# Side-chain requirements of a minibinder against a Bacillota sporulation protein

A tyrosine on one of the target's strands, able both to hydrogen-bond and to offer an aromatic face, is the most distinctive residue of this site. The target is a sporulation protein from Bacillota, and the binder is a 93-residue minibinder.

Target sequence: MGGLKDKAELLADRLELPPDALAGAVKLTVNGRRRVLIENHCGIITYEDTVIAVDCGGMKAVIRGDELTLGAMDKQDMLITGRILSIEFE

Starting binder sequence: PPRYSIEDVDPNDLEAEREHTRRLLELADELERALERGEPPDPDVSEEYFSLFPVVEYFFVEGNSELSEEEKRRLMARLRRVLIELQKALRAQ

All structures and binding effects described here are computational predictions, not measurements.

Initially, the binder's helices 2 and 3 surround the target's Tyr47 and reach its Ile44, Leu70 and Met73. Every mutation is made in the binder, and each variant is compared with its parent, the best design up to that point.

## 1. E57N

For E57N, the prediction is that binding deteriorates. In the parent, Glu57 on helix 2 hydrogen-bonds to the target's Tyr47 and Leu70 backbone and rests against Thr69. Asparagine is shorter and uncharged and may not reach these partners, although the variant yields no reliable pose to confirm this.

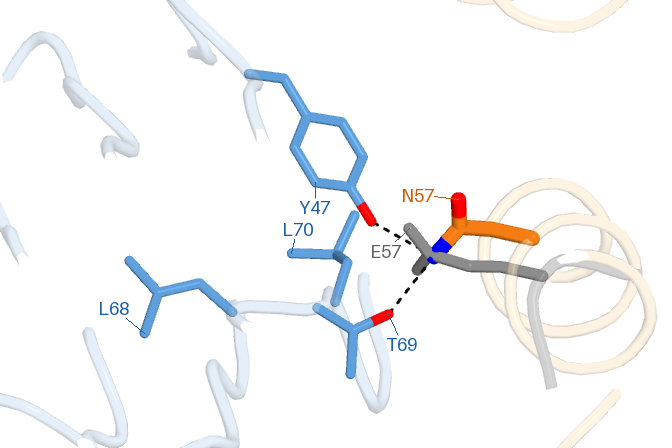
E57N near the target's Tyr47, Thr69 and Leu70, with the old side chain gray, the new one orange and target residues blue. These views use one predicted model apiece and draw its polar contacts as dashes; the discussion ignores those that don't recur across predictions.

## 2. L83R/Q87H

The L83R/Q87H variant is predicted to be a far weaker binder than the parent. On helix 3, Leu83 lies against the target's Tyr47 and Met73, and Gln87 against Gly43 and Met73. The variant cannot be placed with confidence. A charge in leucine's nonpolar surroundings is plausibly costly, but histidine may also contribute.

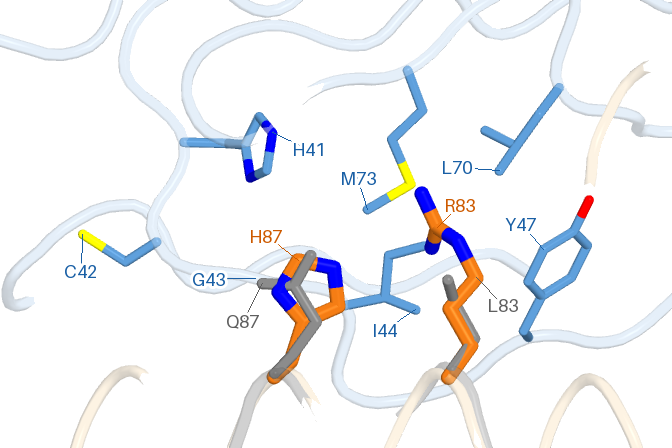
L83R/Q87H laid onto the parent's pose, near the target's Gly43, Ile44, Tyr47 and Met73.

## 3. I84L

The I84L variant is expected to bind less avidly than the parent. Ile84, on helix 3, contacts the target's Ile44. Leucine is similarly hydrophobic but branches farther from the backbone, so shape may matter here; the variant's own pose remains uncertain.

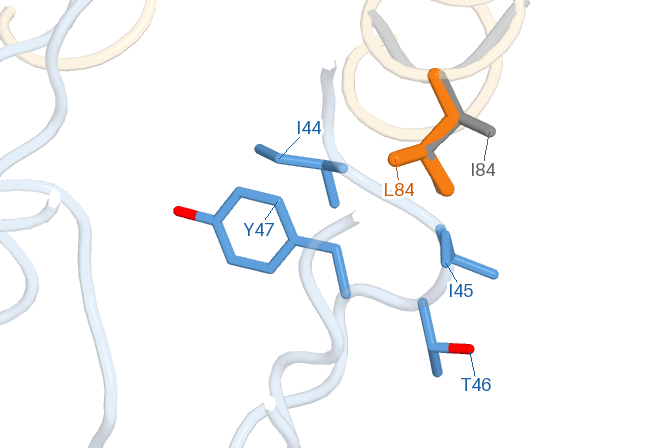
I84L laid onto the parent's pose, beside the target's Ile44 through Tyr47.

## 4. F53M

Between F53M and the parent, the predicted advantage in binding goes to the variant. Phe53 on helix 2 sits against the target's Tyr47 and Leu70, whereas methionine only grazes Tyr47. The binder's Glu57 also loses its contacts with Thr69 and the Leu70 backbone. These losses do not explain the gain, though a slimmer side chain may let the helices settle differently. F53M becomes the parent.

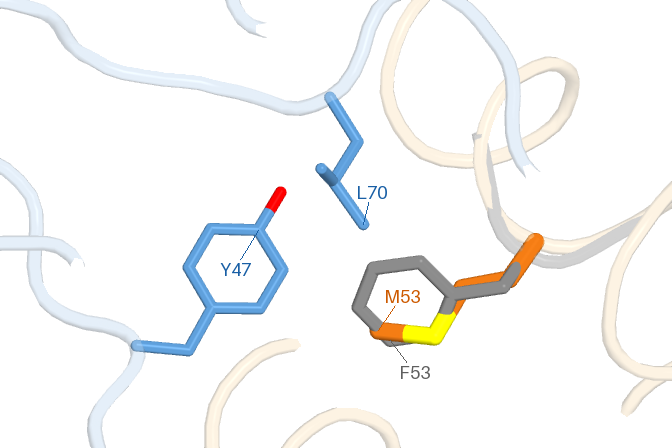
F53M beside the target's Tyr47 and Leu70.

## 5. E57M/R80K

Computed affinity following E57M/R80K is lower. Methionine cannot keep Glu57's hydrogen bond to the target's Tyr47 and merely brushes Tyr47 and Thr69. On helix 3, lysine retains Arg80's contact with Tyr47 and gains a hydrogen bond to its backbone, but gives up the parent's salt bridge to the target's Asp49. Either polar loss could account for the decline.

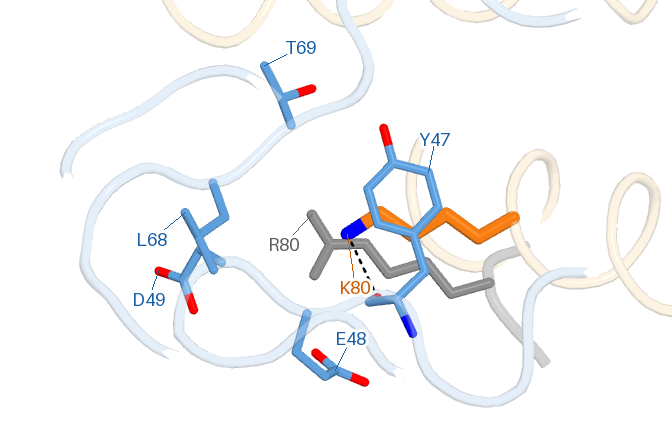
R80K near the target's Tyr47, Glu48 and Asp49.

## 6. L83Q

L83Q is expected to weaken the complex greatly. Glutamine puts a polar amide where leucine meets the target's Tyr47 and Met73, and no dependable pose emerges. As a single mutation, it supports the inference, also consistent with L83R/Q87H, that this position needs a hydrophobic side chain.

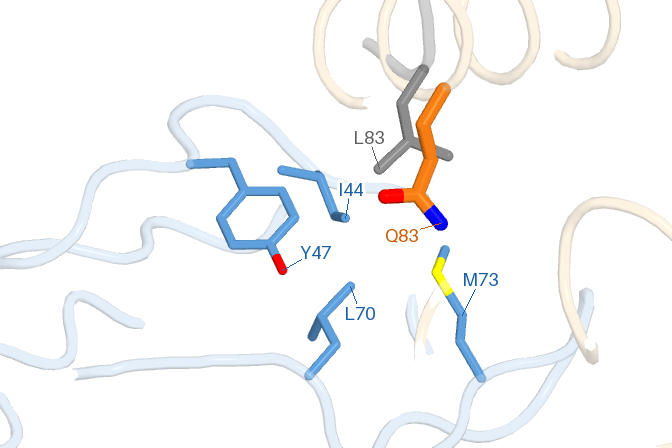
L83Q among the target's Ile44, Tyr47, Leu70 and Met73.

## 7. Q87M

With Q87M, predicted binding deteriorates sharply. In the current parent, Gln87 touches the target's Gly43, Ile44 and Met73 and hydrogen-bonds to the Ile44 backbone. Methionine has similar length but no amide. The variant's pose is unresolved, but losing that bond is a likely cause.

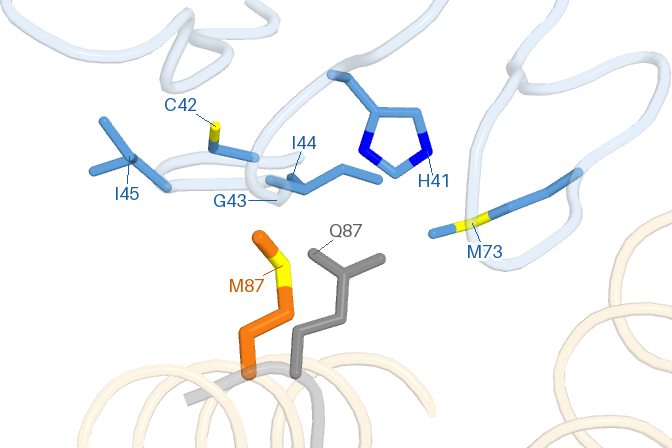
Q87M laid onto the parent's pose, near the target's Gly43, Ile44 and Met73.

## 8. I84H/Q87M

The I84H/Q87M variant is modelled as a much weaker binder than the parent. It again removes the amide at position 87, and puts a polar ring where Ile84 lightly touches the target's Ile44 through Tyr47. Its placement is uncertain, and because Q87M alone is so damaging, little can be learned about histidine.

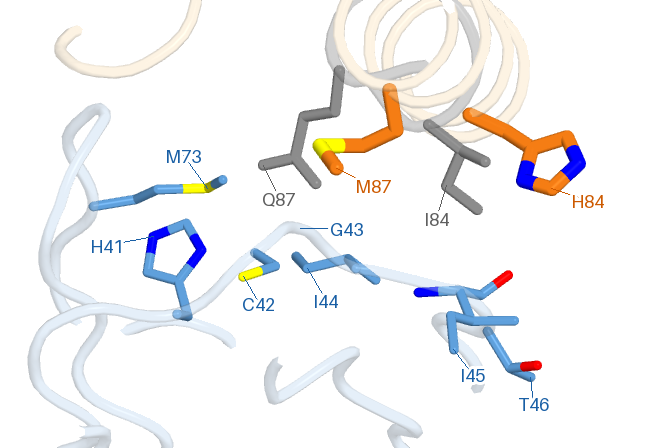
I84H/Q87M laid onto the parent's pose, near the target's Gly43 through Thr46 and Met73.

## 9. Q87N/R91M

The Q87N/R91M variant is predicted to bind about as well as the parent. Asparagine keeps the hydrogen bond to the target's Ile44 backbone and adds one to the Lys75 backbone, while losing contact with Gly43 and Met73. Farther along helix 3, methionine trades Arg91's bond to the Cys42 backbone for packing against the target's His41, Cys42 and Gln76.

The binder's Leu83 and Ile84 also gain contacts with Ile44 and Thr46, respectively. A shorter amide thus seems tolerable at position 87, at least alongside Met91. The parent is retained.

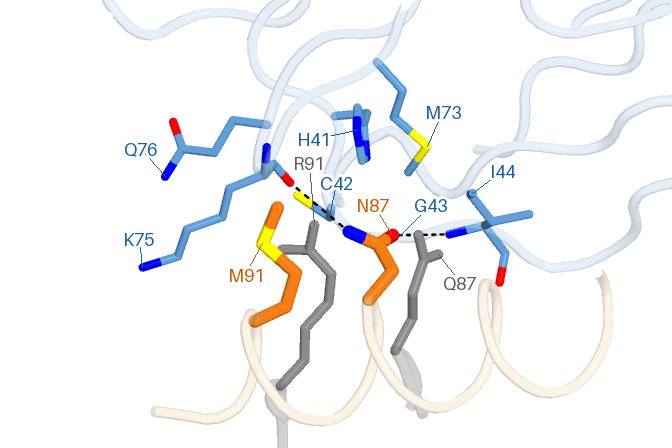
Q87N/R91M near the target's His41, Cys42, Ile44, Lys75 and Gln76.

## 10. P54I/I84T

Between P54I/I84T and the parent, predicted binding strongly favors the parent. Pro54 on helix 2 fits against the target's Leu70, Gly71 and Ala72, where isoleucine may be too bulky. Threonine preserves Ile84's branching but is smaller and more polar. No trustworthy pose results, and the two effects cannot be separated.

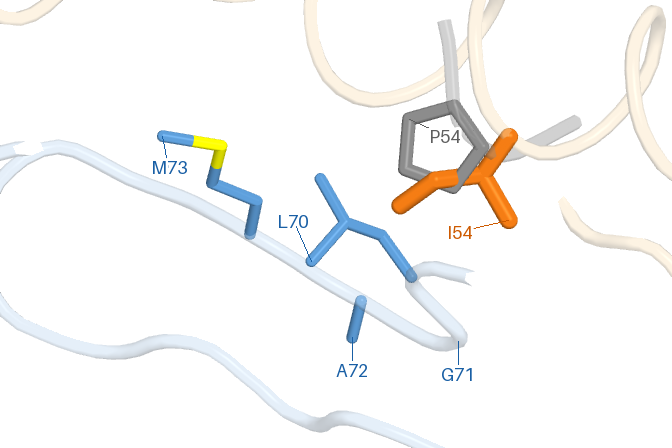
P54I beside the target's Leu70, Gly71, Ala72 and Met73.

## 11. E57I

Modelled affinity following E57I is far lower. Isoleucine cannot reproduce Glu57's hydrogen bond to the target's Tyr47, and the complex has no well-defined arrangement. Together with the asparagine and methionine variants, this suggests that position 57 needs both reach and a hydrogen-bond acceptor.

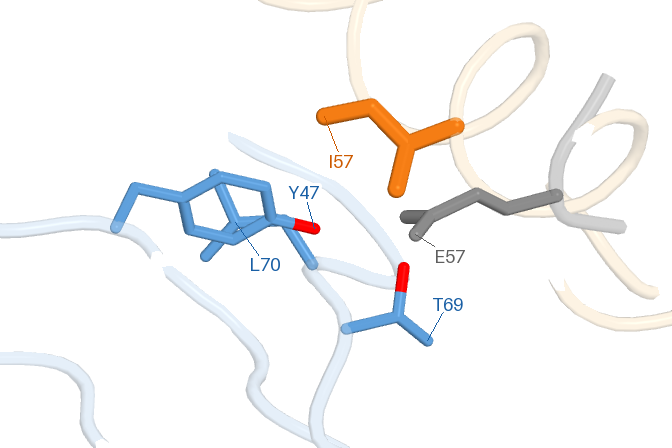
E57I near the target's Tyr47, Thr69 and Leu70.

## 12. E47D/M53L

E47D/M53L is expected to strengthen the complex greatly. The binder's Glu47, on helix 2, has no stable partner, but aspartate forms a salt bridge with the target's Lys75. Leucine at position 53, like methionine, only skims the target's Tyr47.

Elsewhere, the binder's Arg3 pairs with the target's Asp74, and Leu83 and Ile84 gain contacts with Ile44 and Ile45, respectively. Gln87 loses contact with Met73, and Arg91 its hold on Cys42. The new charge pairs plausibly drive the gain, although neither mutation is tested alone. Both are carried forward.

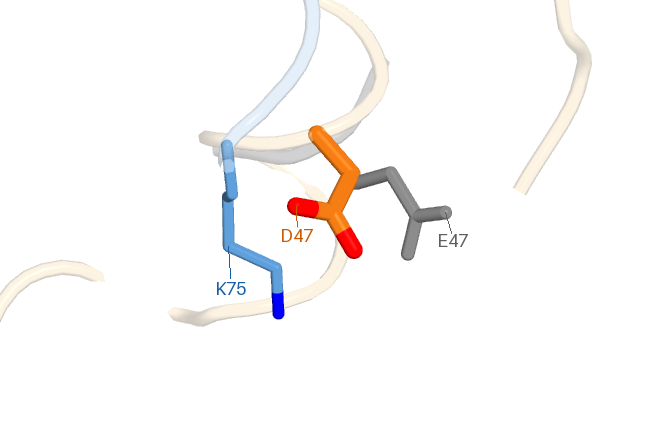
E47D beside the target's Lys75.

## 13. E7Q/R91Y

For E7Q/R91Y, predicted binding declines. Position 7, in a binder loop, makes no lasting target contact before or after. Tyrosine replaces the lightly engaged Arg91, lying against the target's His41, Cys42 and Gly43 and hydrogen-bonding to the Lys75 backbone. Gln87 regains Met73, but the Arg3 salt bridge and the recently gained Leu83 and Ile84 contacts disappear. These losses may outweigh the additions.

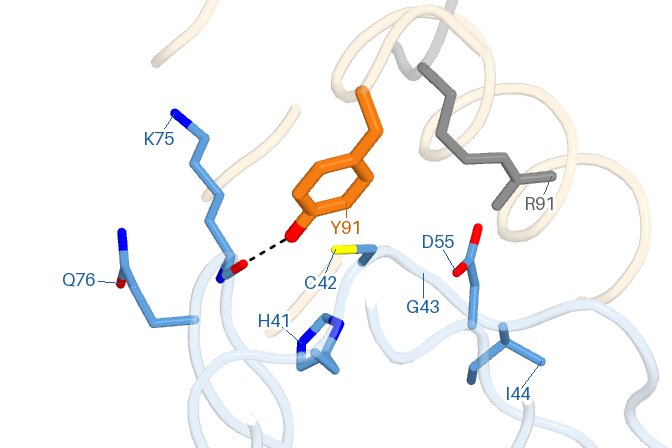
R91Y near the target's His41, Cys42, Gly43 and Lys75.

## 14. P54T/R91K

The P54T/R91K variant is computed to be a far weaker binder than the parent. Threonine makes only glancing contact with the target's Leu70 and Gly71, where proline fits closely. Lys91 gains a hydrogen bond to the target's Cys42 backbone and a salt bridge to Asp55. However, the binder shifts: its Arg3 loses Asp74, and its Phe50 leaves Met73 and Lys75. Proline may help seat helix 2, though its replacement is not isolated.

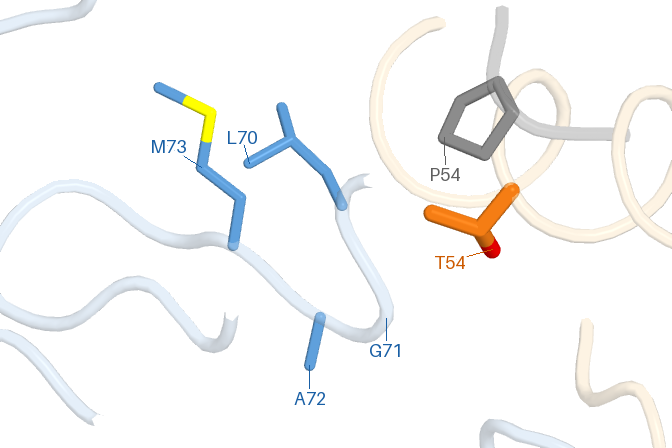
P54T beside the target's Leu70, Gly71, Ala72 and Met73.

## 15. I84H/R91E

The I84H/R91E variant is expected to bind much less avidly than the parent. Ile84 now rests on the target's Ile44, Ile45 and Thr46, a surface that may suit histidine poorly. Glutamate at position 91 brings a negative charge near the target's Asp55. Either could be responsible, and no credible pose is available to distinguish them.

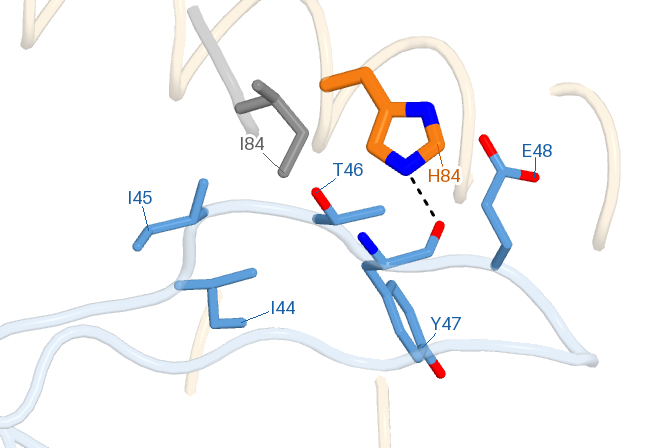
I84H beside the target's Ile44, Ile45 and Thr46.

## 16. I6V/F50M

Between I6V/F50M and the parent, the computed edge in binding lies with the variant. In the binder's loop, valine just reaches the target's Gly71, as Ile6 does. On helix 2, methionine keeps Phe50's contacts with the target's Met73 and Lys75 and adds Asp74. A flexible chain may follow this surface better than a ring, but valine's share is unknown. Both mutations are kept.

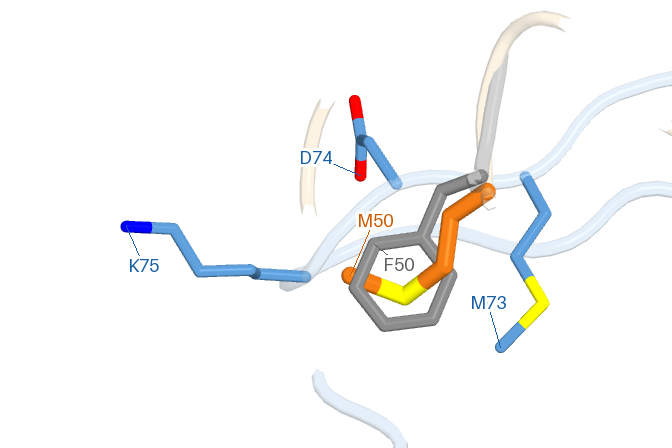
F50M against the target's Met73, Asp74 and Lys75.

## The best design and what the target favors

The best design carries I6V/E47D/F50M/F53L. It has a confidently modelled interface and is predicted to bind far better than the starting design.

Final binder sequence: PPRYSVEDVDPNDLEAEREHTRRLLELADELERALERGEPPDPDVSDEYMSLLPVVEYFFVEGNSELSEEEKRRLMARLRRVLIELQKALRAQ

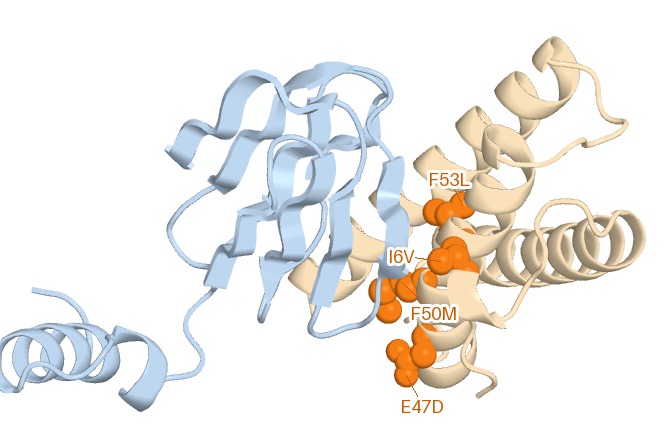
The final complex, with the target pale blue, the binder pale orange and side chains that differ from the start as orange spheres.

The predictions favor a hydrophobic center on helix 3: Leu83 against the target's Ile44, Tyr47 and Met73, and Ile84 along Ile44 through Thr46. Polar partners flank it. Binder position 87 appears to need an amide for the target's Ile44 backbone, and position 57 a glutamate for Tyr47 and, in the final model, Thr69.

On helix 2, the predictions favor Pro54 against the target's Leu70 through Ala72, and nonaromatic hydrophobic residues at positions 50 and 53. Around the rim, the binder's Arg3, Asp47 and Arg80 pair with the target's Asp74, Lys75 and Asp49, respectively. Evidence for individual residues at positions 47, 50, 54 and 80 comes only from paired mutations.

The changes to avoid, by these predictions, are polar residues at position 83, shorter or nonpolar ones at 57, methionine at 87, and even a conservative leucine at 84. Extra contacts at position 91 bring no predicted gain in the combinations tried, and are best not bought at the expense of the rest of the interface.